# Reshaping a minibinder against the cyclin-dependent kinases regulatory subunit

The binder covered a patch of β-sheet and its adjoining loops on the cyclin-dependent kinases regulatory subunit from Eumetazoa. The strands offered a histidine and several aliphatic side chains, while the loops were rich in aromatic and acidic residues. All structures and binding outcomes described here were computed, not measured.

Target sequence: MPQDQISYSDKYFDDKYEYRHVILPSDIAKLVPKNHLMTETEWRNLGVQQSPGWIHYMVHAPEPHVLLFRRPLPISQQRDQNGVSAHGAPIMIG

Starting binder, 91 residues: MSQKELMQKLIKALEELRDEAIKQGKYPVIEEISRHGIGLLRNYKSVREVLVFFRALSTLLEYYRKRTESEELRRKIEKLLELMKEFEEMN

Backbone model:
């Protein structure tokens, strides 16, 4: 049924992470563990399809149908998108 | 209305949505995404960054708008969606 598909948001960002939320249809949401964050294997077994490295970082029992994911940006990207952080702020020594 | 004035209204609408989610105690995802949005709008690097976030946020807000039993929460969601649309149209 088309409305039972898993919905993936576009990515959004802060200085350190990229983020995505995934909205599950009700039949899949019933299978979400209520008491722990899912491993990659676990959320792949629910049918979530995304590249490696995404971390399920928040469990909110009243809302098992919405999964919040994040993954770290590379250190060089954590400052801005203009690429000037390495030139103007030598905080990346090693 | 200027883009700066619209941005201030957006931040206020996000703060009101966050506060309503806290008051009701059963919308922790709305609380988290609202908190993220407030920080982003106060310190964004580009308009594109905001528009990308709003595209993701609108899918989540529409989901809750259709399902929430709270008229107060729905009204705050609808106000935020309206302001986000105005921002998109301006940019």
């Amino acid at each position: 049924m088309p409305q039972d598909q898993i919905s993936y948001s576009d990515k959004y960002f802060d200085d350190k992470y990229e983020y995505r939320h995934v909205i599950l249809p009700s039949d899949i949401a019933k299978l979400v563990p209520k008491n722990h964050l899912m491993t990659e294997t676990e959320w792949r077994n629910l049918g979530v399809q995304q590249s490696p490295g995404w971390i399920h970082y928040m469990v909110h029992a009243p809302e098992p149908h919405v999964l919040l994911f994040r993954r770290p940006l590379p250190i060089s990207q954590q400052r801005d998108q203009n690429g000037v952080s390495a030139h103007g702020a030598p905080i990346m020594i090693g | 209305m200027s883009q700066k004035e619209l941005m201030q209204k957006l931040i206020k609408a996000l703060e009101e949505l966050r506060d309503e989610a806290i008051k009701q105690g059963k919308y922790p995802v709305i609380e988290e995404i609202s908190r993220h949005g407030i920080g982003l709008l106060r310190n964004y690097k580009s308009v594109r960054e905001v528009l990308v976030f709003f595209r993701a946020l609108s899918t989540l807000l529409e989901y809750y708008r259709k399902r929430t039993e709270s008229e107060e929460l729905r009204r705050k969601i609808e106000k935020l969606l309206e302001l986000m649309k105005e921002f998109e149209e301006m940019n």

Helix 2 of the binder reached from the target's His60 and Glu63 to its Tyr12, and helix 3 ran past the target's Asp10, His21 and His65. Each mutant was made from the best design so far, called the parent, and compared with it.

## 1. Lys26→Thr/Ala56→Met

The Lys26→Thr/Ala56→Met mutant's predicted grip on the target was far looser than the parent's. The binder's loop residue Lys26 had only grazed target Pro62 and Glu63, whereas Ala56, in helix 3, had rested against target Tyr12 and made a backbone hydrogen bond to His21. The mutant could not be placed reliably, so its contacts offered no explanation. It was dropped.

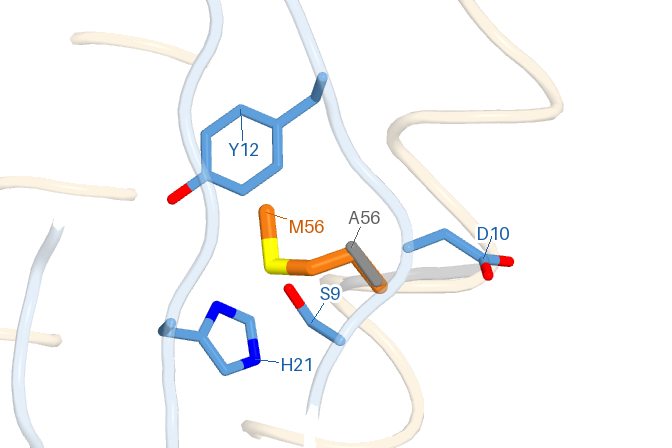
Ala56→Met laid onto the parent's pose, with the old side chain gray, the new one orange, and target Ser9, Asp10, Tyr12 and His21 blue. Dashes in these pictures mark polar contacts in a single prediction; the text counts only contacts that most of the models share.

## 2. Val29→Leu/Phe53→Ser

For Val29→Leu/Phe53→Ser, the computed strength of binding shrank sharply. Val29, in helix 2, had nestled among target His60, Glu63, Val66 and Leu68, and Phe53, in helix 3, had leaned on target Tyr12. No dependable binding arrangement emerged. Leucine may have crowded its site, or serine may have left Tyr12 uncovered. The parent stayed.

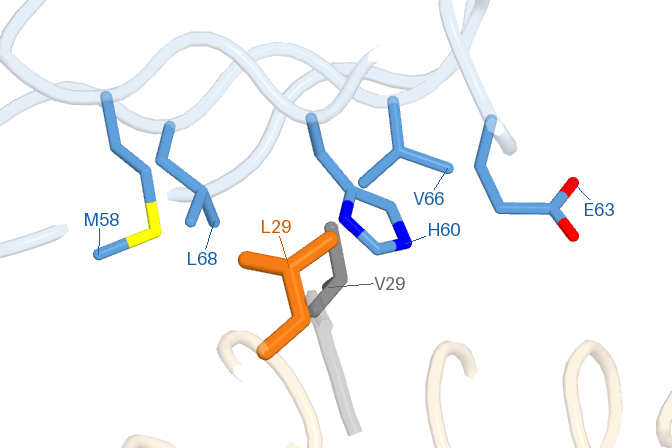
Val29→Leu among target Met58, His60, Glu63, Val66 and Leu68.

## 3. Glu49→Arg/Val52→Ser

Given Glu49→Arg/Val52→Ser, both in helix 3, the model expected improved binding. Glu49 had scarcely reached target Phe13, but arginine lay against that ring and formed a salt bridge with target Asp15. Position 52 only skimmed the surface, before and after. Reversing the charge beside an acidic loop plausibly helped, despite the nearby target Arg79, although serine's share was not isolated. This mutant became the parent.

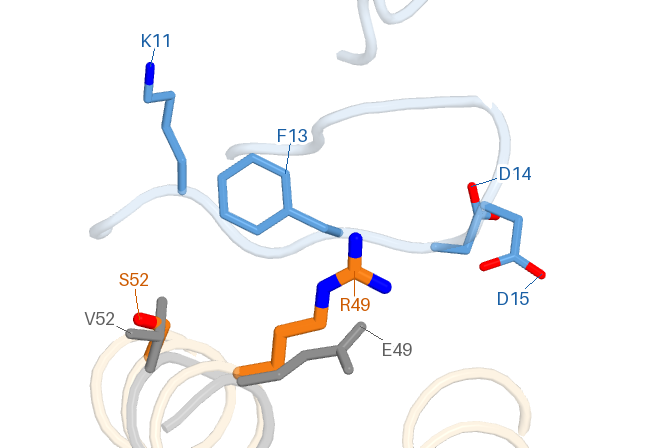
Glu49→Arg/Val52→Ser beside target Lys11, Phe13, Asp14 and Asp15.

## 4. Phe53→Val/Leu57→His

The binder with Phe53→Val/Leu57→His was predicted to bind less avidly than the parent. Valine kept phenylalanine's contact with target Tyr12, and histidine joined it there, replacing a leucine that had brushed target His21. Elsewhere in helix 3, Arg55 lost its salt bridge to target Asp10, and Ala56 its backbone hydrogen bond to target His21. Repacking around Tyr12 may have disturbed these neighbors. Neither replacement was kept.

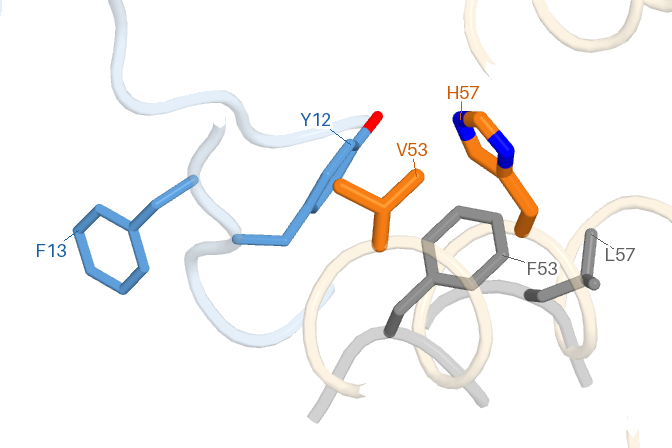
Phe53→Val/Leu57→His next to target Tyr12 and Phe13.

## 5. Ala56→Tyr/Tyr63→Ala

The modelled grip of Ala56→Tyr/Tyr63→Ala was about as tight as before. The new tyrosine reached beyond target Tyr12 to lie against Tyr19, Arg20 and His21. Farther along helix 3, Ala63 retained target Ile23 but gave up Val66 and His65, including a hydrogen bond to the latter. A gain at one site may have offset a loss at the other. The parent was retained.

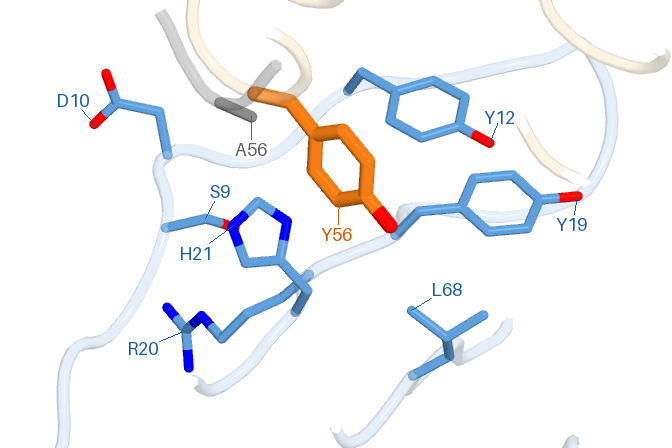
Ala56→Tyr with target Tyr12, Tyr19, Arg20 and His21.

## 6. Val29→Asn/Ile33→Trp

For Val29→Asn/Ile33→Trp, in helix 2, predicted binding strength declined. Asparagine preserved valine's contacts and added a hydrogen bond to target Glu63, while tryptophan pressed on target Tyr12 and His21, which isoleucine had hardly reached. However, the binder's Thr59 and Leu60 both lost hold of His21. The bulky indole may have made its contacts at their expense, and the mutant was set aside.

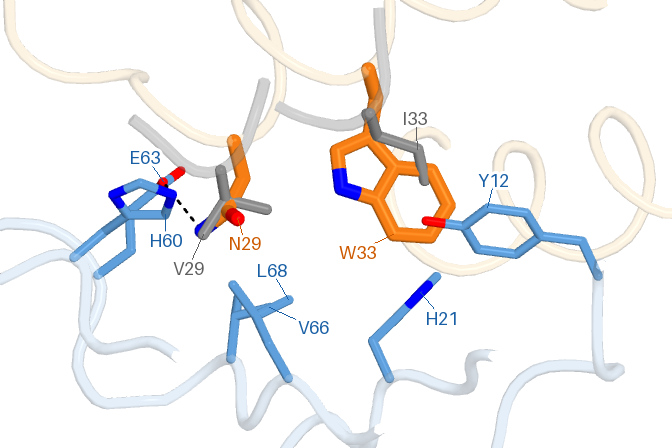
Val29→Asn/Ile33→Trp facing target Tyr12, His21, His60 and Glu63.

## 7. Val29→Ser

With Val29→Ser alone, the model expected greatly improved binding. Serine kept the backbone hydrogen bond to target Glu63 and added another through its hydroxyl. It still touched target Val66 but withdrew from His60 and Leu68, while the binder's Glu32 settled onto Leu68 and its Ile33 onto target His21. A small donor apparently satisfied the carboxylate and let helix 2 seat better. Ser29 was carried forward.

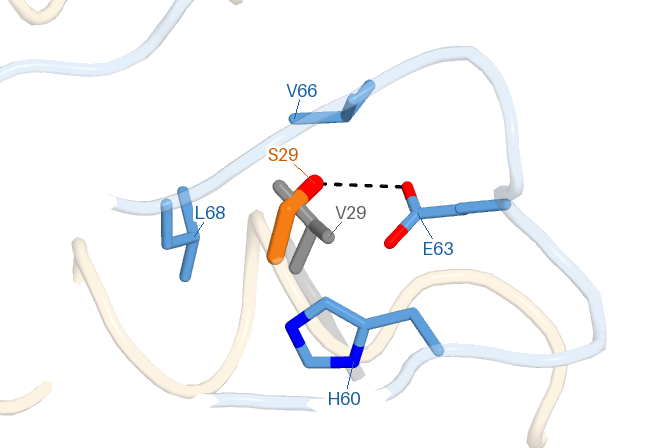
Val29→Ser beside target His60, Glu63, Val66 and Leu68.

## 8. Phe53→Met/Tyr63→Ser

The Phe53→Met/Tyr63→Ser binder was expected to bind far less avidly than the parent. Methionine still met target Tyr12, but serine fell almost out of reach of target Ile23 and His65, where the tyrosine ring had rested. The whole binder shifted, losing hydrogen bonds from its His36 and Tyr64. Removing two aromatic supports from helix 3 probably unsettled it, and the pair was rejected.

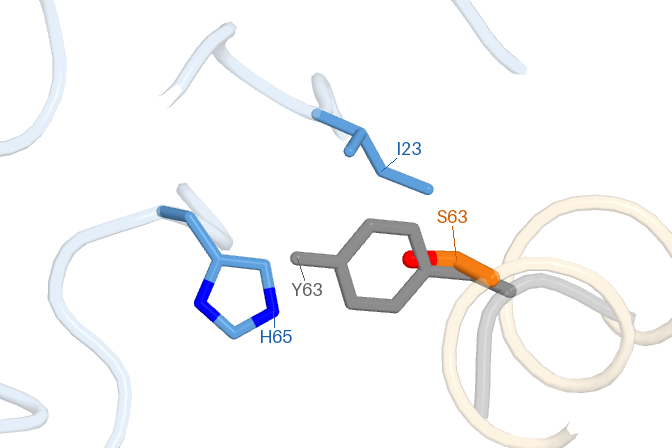
Tyr63→Ser opposite target Ile23 and His65.

## 9. Glu32→Gln

The Glu32→Gln mutant's computed grip was essentially no tighter or looser than before. Both side chains extended from helix 2 to lie against target Met58 and Leu68. They are similar in shape, which suggested that the negative charge mattered little in this setting. The parent kept Glu32.

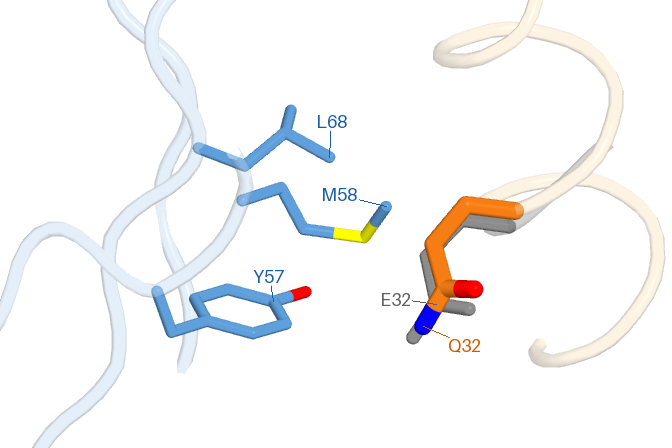
Glu32→Gln near target Tyr57, Met58 and Leu68.

## 10. Ser29→Thr/Ala56→Thr

For Ser29→Thr/Ala56→Thr, modelled binding strength fell steeply. Thr29 preserved both hydrogen bonds to target Glu63 and added contact with Leu68. Thr56 bonded to the backbone of target Asp10, but the hydrogen bonds from binder positions 56 and 59 to target His21 disappeared. Branching close to the backbone may have been awkward at either site. Both replacements were discarded.

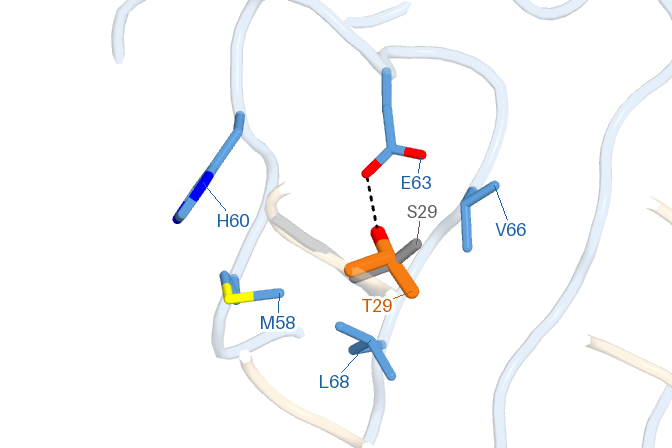
Ser29→Thr amid target His60, Glu63, Val66 and Leu68.

## 11. Pro28→Ser/Lys45→Asn

Given Pro28→Ser/Lys45→Asn, the model expected roughly unaltered binding. In helix 2, serine exchanged proline's packing against target His60, Pro62 and Glu63 for hydrogen bonds to His60 and Glu63, seemingly an even trade. At binder loop position 45, neither this parent's lysine nor the asparagine held a lasting contact. The parent stood.

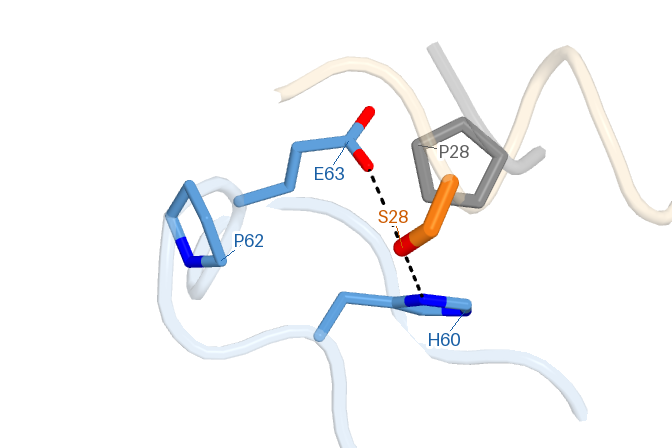
Pro28→Ser alongside target His60, Pro62 and Glu63.

## 12. Ser29→Thr/His36→Arg

The binder carrying Ser29→Thr/His36→Arg was predicted to bind much less avidly than the parent. Thr29 again kept serine's bonds to target Glu63. Farther along helix 2, arginine gained a salt bridge to target Asp14, but lost histidine's hydrogen bond to the target's Phe13 backbone and approached its Arg70. Charge repulsion may have hurt, as may threonine's extra methyl group, present in mutant 10 too. Neither was retained.

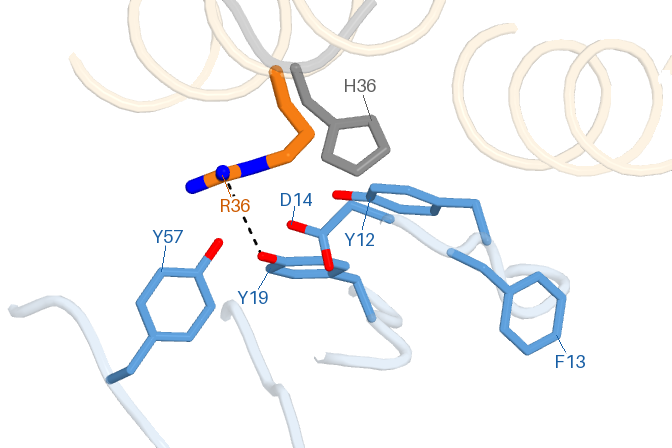
His36→Arg among target Tyr12, Phe13, Asp14 and Tyr19.

## 13. Tyr64→Asn

Tyr64→Asn loosened the predicted grip. From helix 3, the tyrosine had lain against target Glu63 and hydrogen-bonded to both Glu63 and His65, whereas asparagine made no persistent contact. An amide can form such bonds too, but this one was probably too short to span the gap. Tyr64 remained.

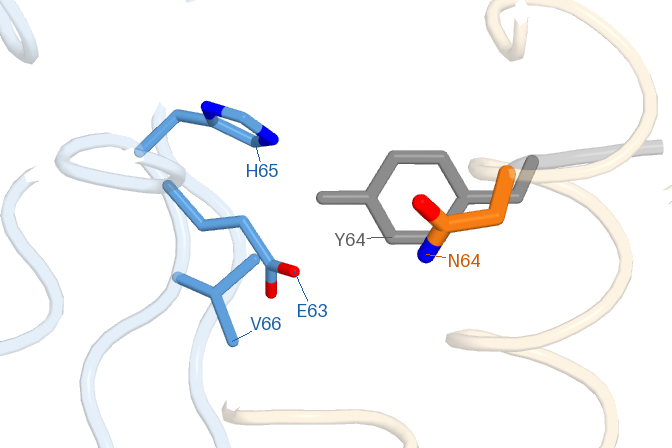
Tyr64→Asn facing target Glu63, His65 and Val66.

## 14. Ile33→Val/Arg49→Glu

For Ile33→Val/Arg49→Glu, the computed strength of binding shrank. The shorter valine only brushed target His21, on which isoleucine had rested. Restoring Glu49 removed arginine's contact with target Phe13, its hydrogen bond to the Asp14 backbone and its salt bridge with Asp15. This fitted the charge preference inferred from mutant 3, though either replacement could have contributed. The parent was unchanged.

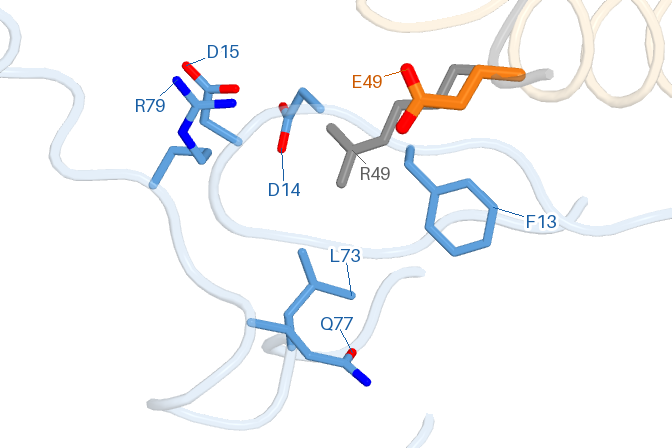
Arg49→Glu near target Phe13, Asp14, Asp15 and Arg79.

## 15. His36→Met/Ala56→Leu

With His36→Met/Ala56→Leu, the model expected severely diminished binding. Methionine stayed against target Tyr12 and Tyr19 but lacked histidine's bond to the Phe13 backbone. Leucine spread over target Tyr12, Tyr19, Arg20 and His21, while binder Thr59 lost its hydrogen bond to His21. Added hydrophobic contact apparently failed to repay the polar losses. Bulk alone seemed an unlikely cause, since mutant 5 had accommodated Tyr56. The pair was dropped.

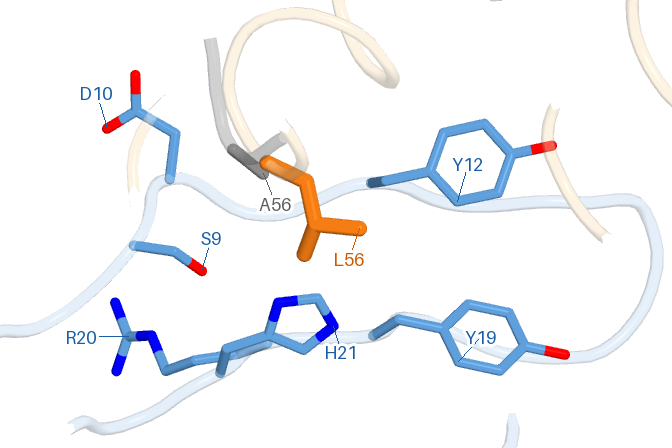
Ala56→Leu with target Asp10, Tyr12, Tyr19, Arg20 and His21.

## 16. Tyr63→Ile

The Tyr63→Ile binder was expected to bind far less avidly than the parent. Isoleucine reached target Ile23 but not His65, suggesting that the long, flat ring was valuable for spanning both. Alanine had also lost His65 in mutant 5 without a net penalty, perhaps because Tyr56 compensated. Tyr63 stayed.

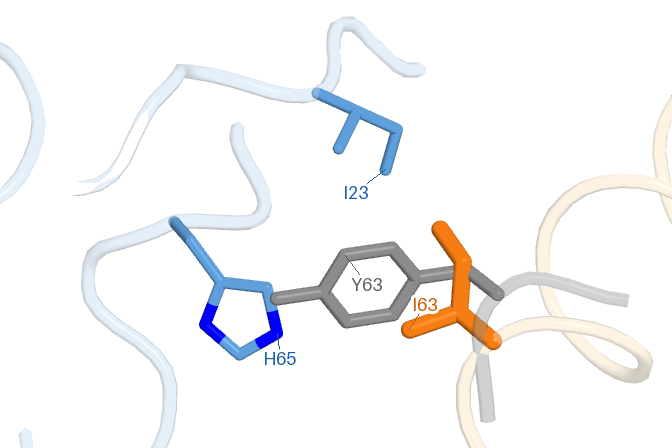
Tyr63→Ile beside target Ile23 and His65.

## 17. Glu32→Gln/Ile33→Tyr

The Glu32→Gln/Ile33→Tyr mutant's modelled grip was tighter than the parent's. Where isoleucine had simply touched target His21, tyrosine both contacted and hydrogen-bonded to target Tyr12 and His21. Gln32 left target Met58 and Leu68 to bond with Tyr57 and His60, although binder His36 lost its bond to the target backbone. Because Glu32→Gln alone had been neutral, the gain probably came from tyrosine, by itself or together with glutamine. Both entered the parent.

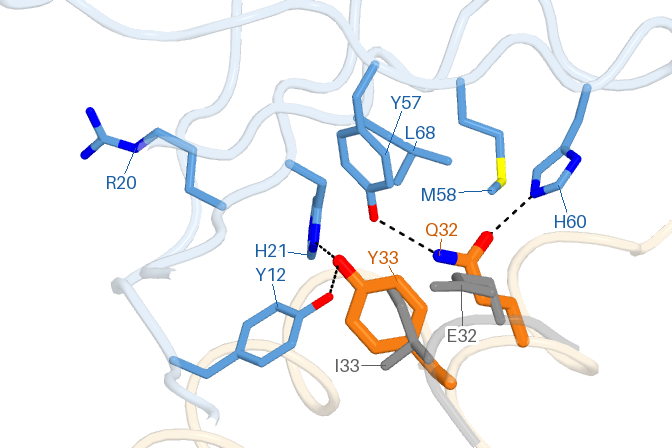
Glu32→Gln/Ile33→Tyr with target Tyr12, His21, Tyr57, Met58 and His60.

## 18. Tyr33→Arg/Arg55→Val

For Tyr33→Arg/Arg55→Val, predicted binding strength dropped sharply. Arg33 held on to target Tyr12 but not His21, and the neighboring binder Gln32 lost both hydrogen bonds. In helix 3, Val55 still touched target Asp10 but could not reproduce arginine's salt bridge. Losing polar links on both helices likely explained the fall, and the parent was kept.

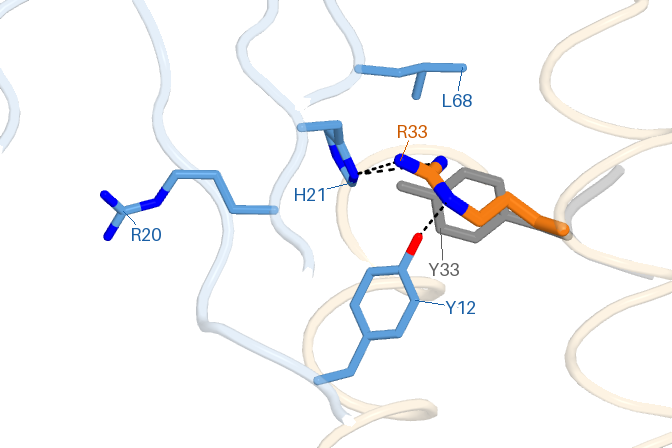
Tyr33→Arg near target Tyr12, Arg20, His21 and Leu68.

## The best design and what the target favored

Mutant 17 was the best overall, with far stronger predicted binding than the start and a confidently modelled interface. It carried Val29→Ser/Glu32→Gln/Ile33→Tyr/Glu49→Arg/Val52→Ser.

Final sequence: MSQKELMQKLIKALEELRDEAIKQGKYPSIEQYSRHGIGLLRNYKSVRRVLSFFRALSTLLEYYRKRTESEELRRKIEKLLELMKEFEEMN

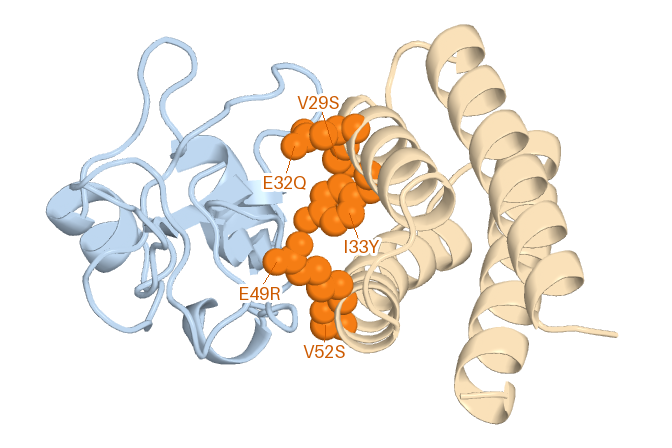
The whole final complex, with the target pale blue, the binder pale orange and the side chains that differ from the start as orange spheres.

On helix 2, the predictions favored a small hydrogen-bond donor, serine, at position 29 facing target Glu63, and a polar aromatic, tyrosine, at 33 bridging target Tyr12 and His21. Binder positions 28 and 32 were more forgiving.

On helix 3, they favored tyrosines at 63 and 64, long enough to engage target Ile23, Glu63 and His65. Paired replacements gave less direct support to arginines at 49 and 55 opposite target Asp15 and Asp10, and to keeping the binder's His36, Phe53 and Ala56 around target Tyr12.

The predictions argued against enlarging binder Ser29, shortening Tyr63 or Tyr64 without compensation, placing an acid at position 49, or adding contacts at the cost of hydrogen bonds to target His21.